# Point mutations in a minibinder against bacterial thioredoxin

The starting design was a helical minibinder of 94 residues that rested its third and fourth helices against the target, a bacterial thioredoxin. All structures and binding changes described here were computed predictions, not measurements.

Target sequence: MNEITDNTYKDELAVIQPVILDFWAPWCQPCHAIAPVVEAIAAKYQDRIKICKVNADDNPLLTVKYDVRGLPTLILIKNSRAIDRRVGLVSQTHIESMIDHHSPTAALDEVTHAI

Starting design: GAFEEAKEAFRALARQPGGLEVARRFKREVKEALGKAKSLEESQRSAQRIADRIQDEIPEELKVPFTILRFAVKKLLAQGGAEEVLQAADEALN

The two are predicted to dock like this:
């Protein structure tokens, strides 16, 4: 999975597919717990989304830009705009619901979670 | 380590125009909350609520240094506990 920084994000986010930003830090225990779930989603959605990791310790501009206040935070970006997010240790089903709700392929179009 | 990172985060915020008052406010409110907390989980939740409130109230130019500080404090609280957070703040701001 791509790692992006305060210096590289403009180029990395200039893509056609939706992007998930995974904000994490080495000291964040729930971040390590969600990592296998994010890997499974990356494999399942390989051609439909781009998943990028942001180390919040090293990238405060991105952290402020997306108003990230807790870790882990997954932010869904489409057309260069943050359109949804999940904060904390959330299930694979909840992350997939977020992706599928905003998917142009109409995979699952049922659940809207409060922002 | 986490202690030195927290000290530097307090100092970096304090050096910004208007930042010293924000840093002292954060120290004061966290000290009060951590004195009342009865668990690490309660300490983390209280520090989070205080940080969220301050983040909403400060000017844009202080948001990056405050974000660095709030995550450094969260890290130190998880690894060293409340006493080390308060010690780092005392050493940085005195």
């Amino acid at each position: 999975m791509n790692e992006i920084t305060d210096n590289t994000y403009k180029d990395e986010l200039a893509v056609i597919q939706p992007v998930i930003l995974d904000f994490w830090a080495p000291w964040c225990q729930p971040c390590h717990a969600i990592a296998p779930v994010v890997e499974a989603i990356a494999a399942k959605y390989q051609d439909r989304i781009k998943i990028c990791k942001v180390n919040a310790d090293d990238n405060p501009l991105l952290t402020v830009k997306y108003d990230v206040r807790g870790l882990p935070t997954l932010i869904l970006i489409k057309n260069s705009r943050a359109i949804d997010r999940r904060v904390g240790l959330v299930s694979q089903t909840h992350i997939e619901s977020m992706i599928d709700h905003h998917s142009p392929t109409a995979a699952l179009d049922e659940v809207t979670h409060a922002i | 380590g986490a202690f030195e990172e927290a000290k530097e985060a307090f100092r970096a915020l304090a050096r910004q125009p208007g930042g010293l008052e924000v840093a002292r406010r954060f120290k004061r409110e966290v000290k009060e909350a951590l004195g009342k907390a009865k668990s690490l989980e309660e300490s983390q939740r209280s520090a989070q609520r205080i940080a969220d409130r301050i983040q909403d109230e400060i000017p844009e130019e202080l948001k990056v240094p405050f974000t660095i500080l709030r995550f450094a404090v969260k890290k130190l609280l998880a690894q060293g506990g409340a006493e080390e957070v308060l010690q780092a703040a005392d050493e940085a701001l005195n």

Helix 3 of the binder faced the target loop residue R69. Binder Q48 and D52 made hydrogen bonds to it involving backbone atoms, Q55 lay against it, and D56 formed a salt bridge with it. On helix 4, binder V64, T67 and I68 covered a helical patch made up of target P60, L61, T63 and V64. Binder R70 lay against target R69 despite their like charges, while binder F71 sat among target W27, T63, R69 and L71. Binder K74 and K75 both leaned on W27, in another target loop. Each mutation was made on the best design so far, called the template.

(1) With the starting design as the baseline, K75V in helix 4 greatly lowered predicted affinity. Binder K75 had rested against target W27, but the valine variant could not be placed reliably on the target, so its contacts were unknown. A short, branched valine may have lacked the reach that let the lysine's methylene groups meet the indole ring. K75 was kept.

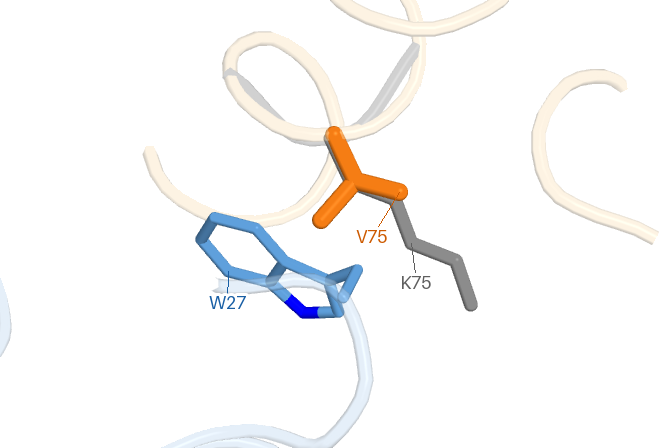
K75V near target W27, with the variant laid onto the template's pose, the old side chain in gray, the new one in orange and the target in blue. Each close-up shows one of several predicted models, with close polar atoms joined by dashes; the text counts only contacts that most of the models share.

(2) With Q55E in helix 3, the binder was predicted to hold the target far more loosely. Binder Q55 had lain against target R69, and the variant had no dependable binding position. A glutamate might seem a natural partner for an arginine, but here it may have crowded negative charge beside binder D52 and D56. The template was unchanged.

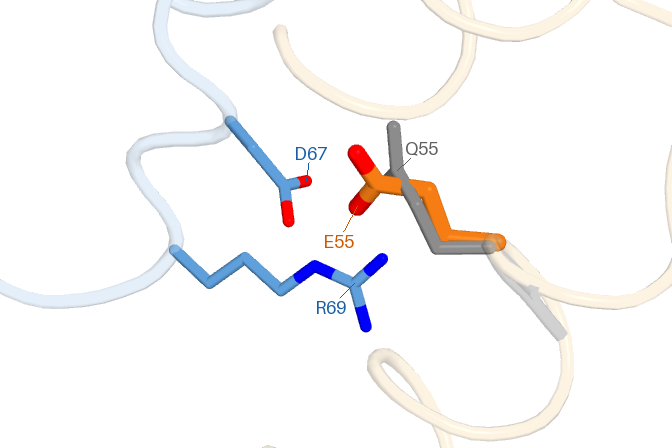
Q55E, superimposed on the template's pose, with target D67 and R69.

(3) Modelled binding after K74M in helix 4 was greatly improved. Both the old lysine and the new methionine lay against target W27, so the partner stayed the same while the chemistry changed. Methionine offers a flexible, nonpolar surface and a sulfur that interacts well with aromatic rings, and it probably covered the indole without the cost of shielding a charge from water. This design became the template.

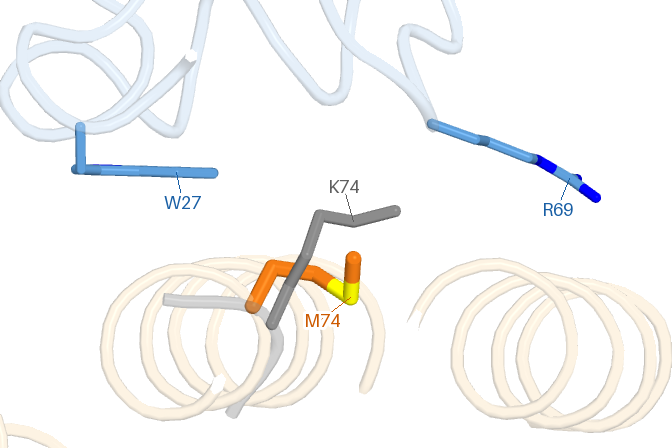
K74M with target W27 and R69.

(4) The binder was changed by F71Y in helix 4, and predicted binding was impaired. The tyrosine kept the phenylalanine's contacts with target W27, T63 and L71, lost that with R69, reached A56 and formed a hydrogen bond to the backbone of target V68. The new bond may not have repaid the cost of burying a hydroxyl group or shifting the ring. F71 was retained.

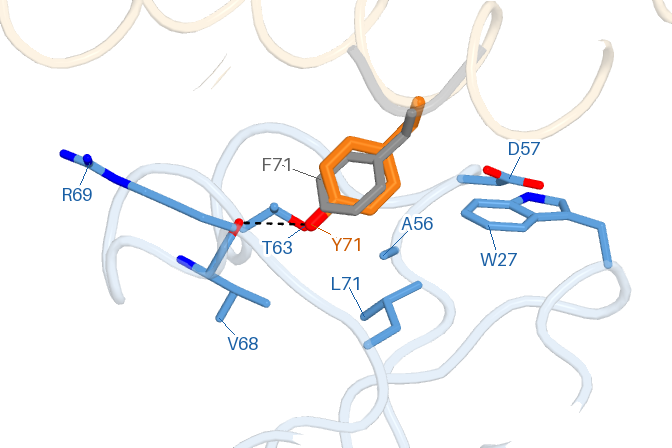
F71Y among target W27, A56, T63, V68, R69 and L71.

(5) Relative to the template, R70K in helix 4 lowered computed affinity. In this template, binder R70 both lay against target R69 and hydrogen-bonded to its backbone. Lysine kept the bond and avoided the close approach of like charges, but it no longer rested on target R69, and neither did binder F71. Arginines can stack through their flat guanidinium groups, and such contact may have outweighed the repulsion. R70 stayed.

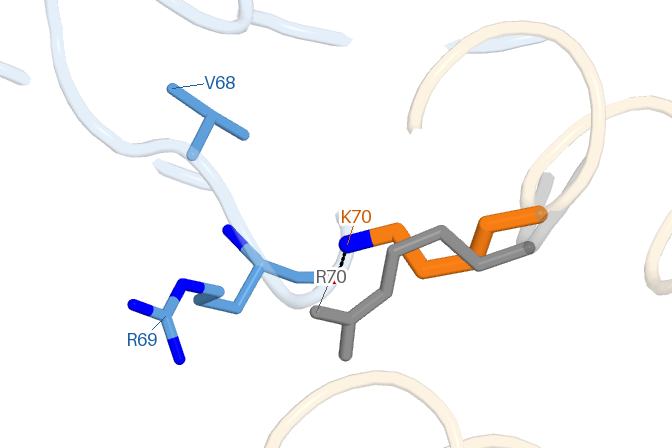
R70K beside target V68 and R69.

(6) With F71H, the binder was expected to bind far more loosely. Where phenylalanine had nestled among target W27, T63, R69 and L71, histidine only grazed W27 and L71. A new salt bridge between binder K75 and target D57 did not make up the loss. The smaller, more polar ring was probably a poor match for this largely nonpolar site, and the mutation was dropped.

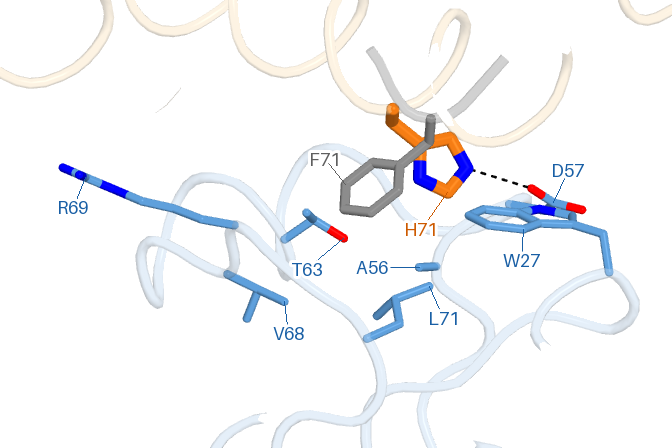
F71H with target W27, D57, T63, R69 and L71.

(7) Predicted binding after R70E was sharply reduced. Although the glutamate was opposite in charge to target R69, it scarcely reached that residue. The backbone hydrogen bond and close contact made by binder R70 disappeared, as did the contact between binder F71 and target R69. Together with R70K, this suggested that arginine's length and shape mattered more here than charge pairing. The template kept R70.

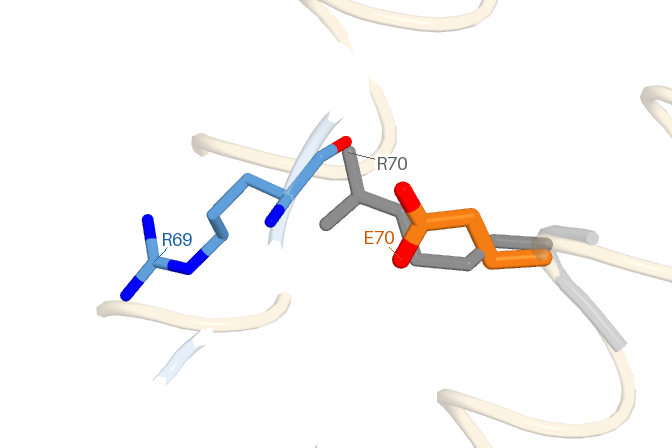
R70E next to target R69.

(8) The F71M mutation had no net effect on computed binding. Methionine stayed against target W27 but gave up the phenylalanine's contacts with target T63, R69 and L71. The contacts did not explain why this cost so little, although a flexible, nonpolar chain may have suited the site better than the polar groups of tyrosine and histidine. The mutation was not carried forward.

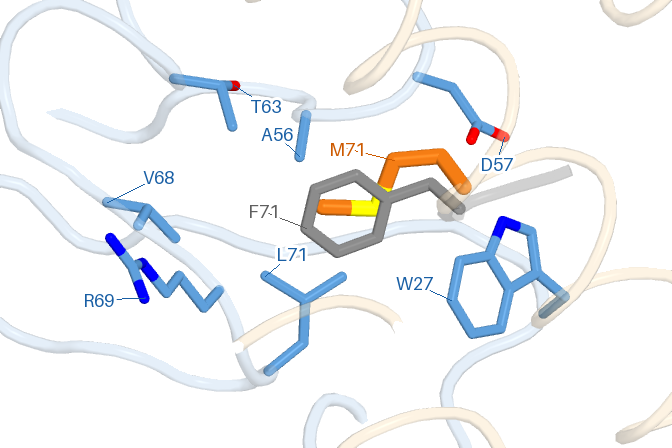
F71M among target W27, T63, R69 and L71.

(9) Against the template, D52E in helix 3 greatly lowered predicted affinity. Binder D52 had made a backbone hydrogen bond with target R69, whereas the glutamate merely lay against that residue. Binder F71 also lost its contact with target R69. Because the charge was unchanged, the extra methylene group probably disturbed the local geometry, perhaps by displacing the arginine. D52 was kept.

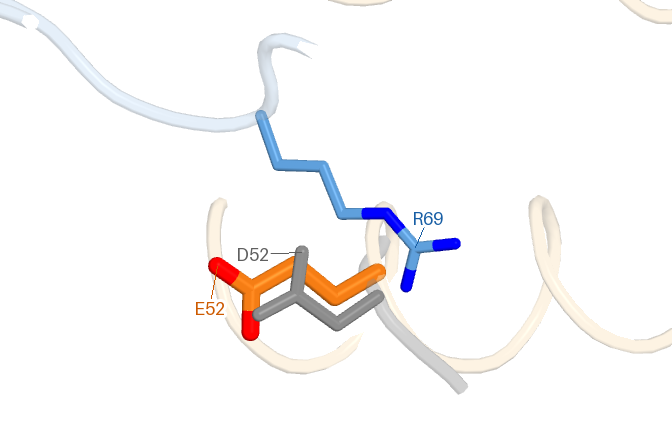
D52E beside target R69.

(10) With R15A in helix 1, the binder was predicted to bind much like the template. Neither the arginine nor the alanine made a lasting contact with the target, which was consistent with a position outside the interface. The template stayed as it was.

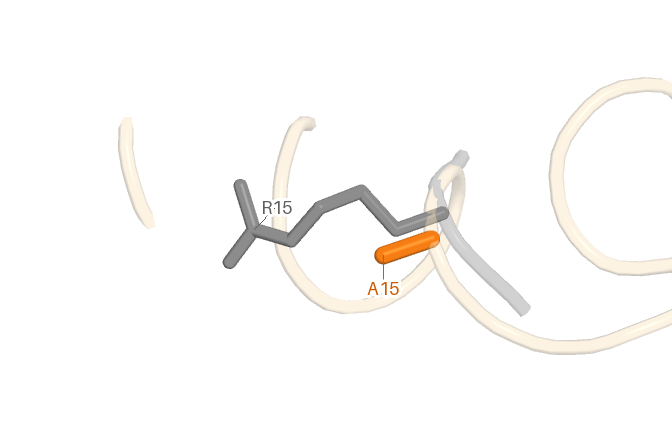
R15A, with no target residue close enough to be drawn.

(11) Modelled binding after D56P in helix 3 was greatly reduced. The salt bridge from binder D56 to target R69 gave way to a glancing contact. Binder D52 lost its hydrogen bond to the same arginine, and binder Q55 no longer lay against it. Proline both removes the charge and lacks the amide hydrogen that a helix uses, so local distortion may have spread the damage to its neighbours. The mutation was discarded.

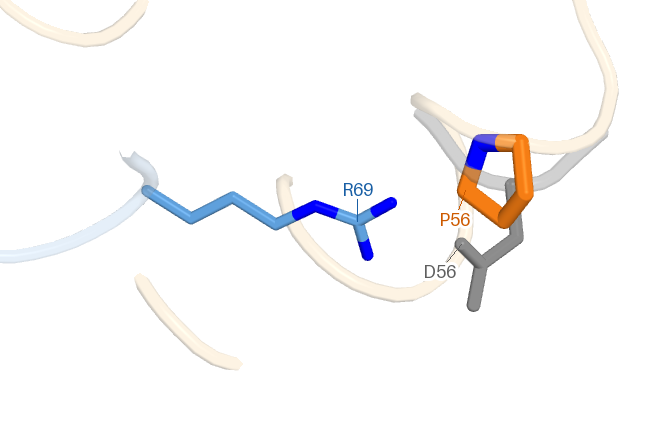
D56P with target R69.

(12) The binder was changed by F71R, and a severe impairment of binding was predicted. No reliable arrangement of the complex emerged to replace the one in which binder F71 met target W27, T63, R69 and L71. A plausible cause was the introduction of a positive charge into a largely nonpolar site, close to both target R69 and binder R70. F71 remained.

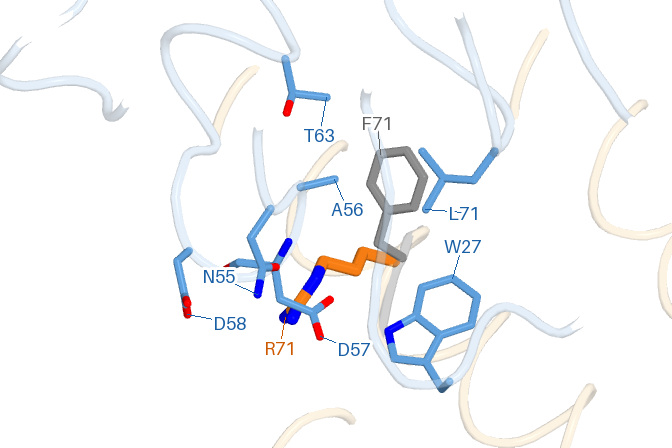
F71R, laid onto the template's pose, with target W27, D57, D58, T63 and L71.

(13) With the template as the baseline, F71I greatly lowered expected affinity. Isoleucine lost the phenylalanine's partners and lay against target D57 instead. Nonpolar character alone was evidently insufficient. Since methionine had been tolerated, isoleucine's shorter reach and its branch next to the backbone may have kept it from target W27. The template was unchanged.

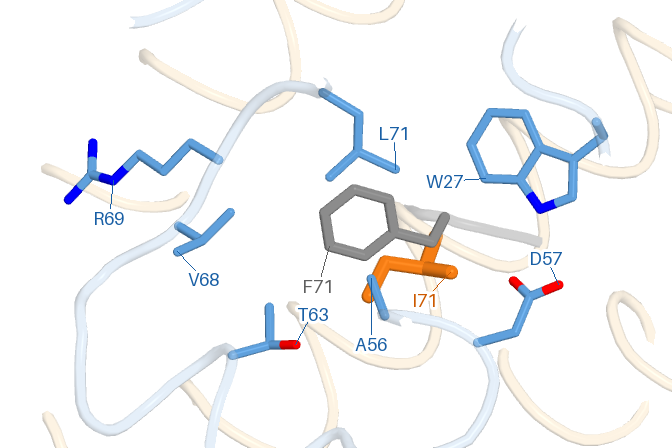
F71I among target W27, D57, T63, R69 and L71.

(14) With K63L in helix 4, the binder was predicted to hold the target more tightly. Both lysine and leucine rested against target V64, on the helical patch. As with K74M, a nonpolar side chain replaced a lysine beside a hydrophobic target residue, and leucine probably gave the valine a better matched surface that was easier to bury. This design, carrying K63L and K74M, became the template.

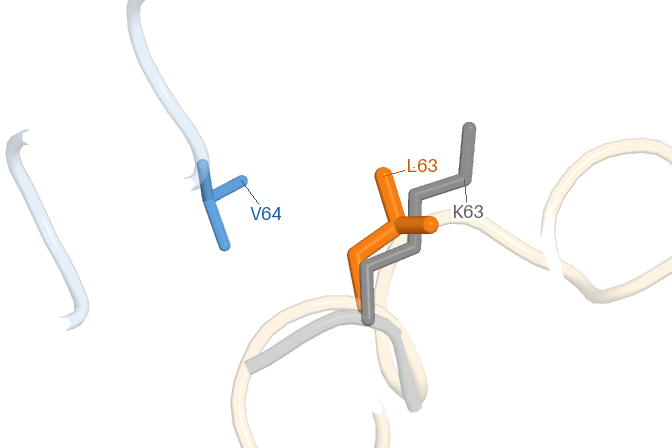
K63L beside target V64.

(15) Computed binding after Q79L in helix 4 was essentially unchanged. The glutamine had only brushed target W27, whereas leucine settled against it, and binder D52 gained a salt bridge with target R69. These added contacts brought no clear benefit, for reasons the structure did not reveal. Q79L was not adopted.

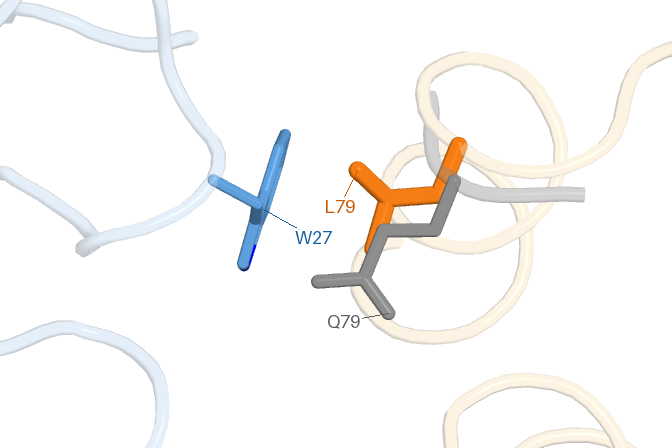
Q79L near target W27.

(16) The M74I mutation impaired predicted binding. Isoleucine lay against target W27 as methionine had, so the contacts alone did not account for the difference. The stiffer, branched side chain may have conformed less well to the indole ring than methionine, which combined the flexibility of the original lysine with a lack of charge. M74 was retained.

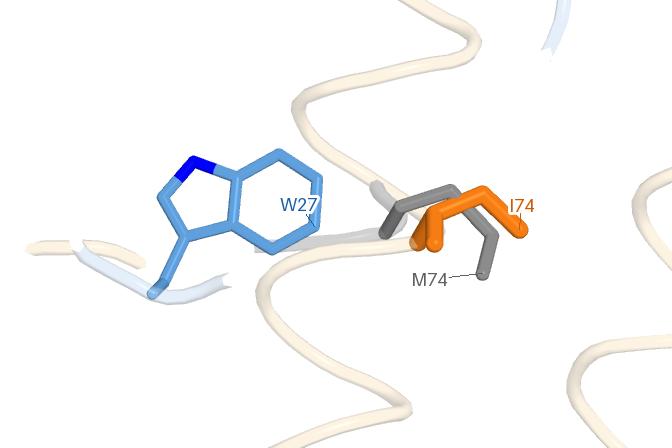
M74I with target W27.

(17) Compared with the template, Q44E in helix 3 kept modelled affinity at about baseline. Neither side chain contacted the target consistently, and the added negative charge appeared to matter little at this position, in contrast to the same exchange at binder position 55. The mutation was not carried forward.

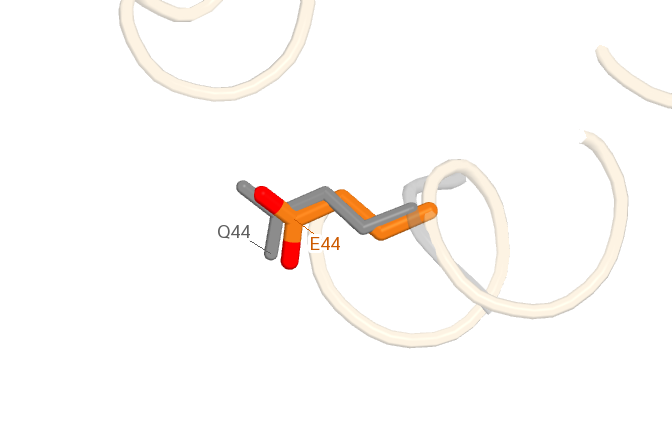
Q44E, with no target residue near enough to appear.

(18) With F71E, the binder was predicted to bind far more loosely. The variant could not be positioned on the target with any certainty, so no new contacts could be assigned. As with arginine, burying a charge where phenylalanine had met target W27, T63, R69 and L71 was probably too costly, even with an opposite charge nearby. The template kept F71.

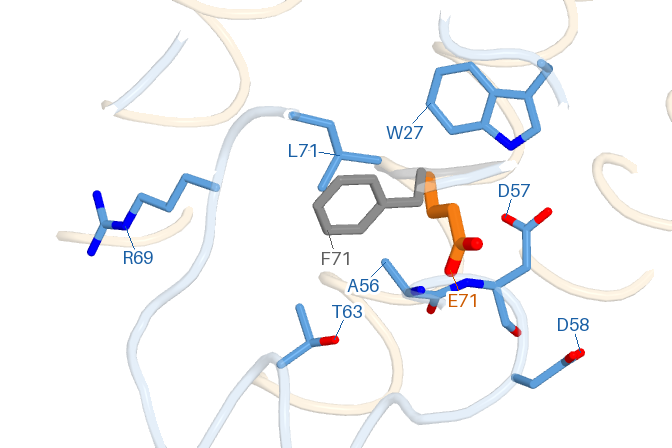
F71E, superimposed on the template's pose, with target W27, D57, T63, R69 and L71.

The best design overall was design 14, which carried K63L and K74M. Its interface was modelled with confidence, and its predicted binding was far better than that of the starting design.

Final design: GAFEEAKEAFRALARQPGGLEVARRFKREVKEALGKAKSLEESQRSAQRIADRIQDEIPEELLVPFTILRFAVMKLLAQGGAEEVLQAADEALN

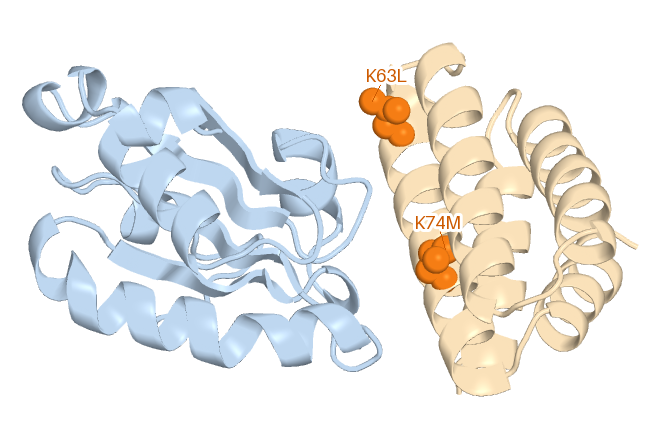
The whole final complex, with the target in pale blue, the binder in pale orange and the side chains changed by K63L and K74M as orange spheres.

Taken together, the predictions favored a binder that covered target W27 and the helical patch with well-fitted, largely nonpolar surfaces from helix 4. Beside target W27, binder position 74 did best with methionine, ahead of lysine and isoleucine, while position 75 did far better with its long lysine than with valine. Binder position 71 called for phenylalanine or methionine. Tyrosine was worse there, and histidine, isoleucine and either charge were far worse. Against target V64, binder position 63 preferred leucine to lysine. Binder V64, T67 and I68 also covered the helical patch but were not varied.

Around target R69, the predictions favored the existing polar arrangement: binder D52 for its backbone hydrogen bond, Q55 as a neutral neighbour, D56 for its salt bridge, and R70 for both close contact and a hydrogen bond to the target backbone. They argued against glutamate at binder positions 52, 55 and 70, despite the target's positive charge there, and against proline at 56 and β-branched side chains at 71, 74 and 75. The mutations tried at binder positions 15, 44 and 79 made little difference to predicted binding.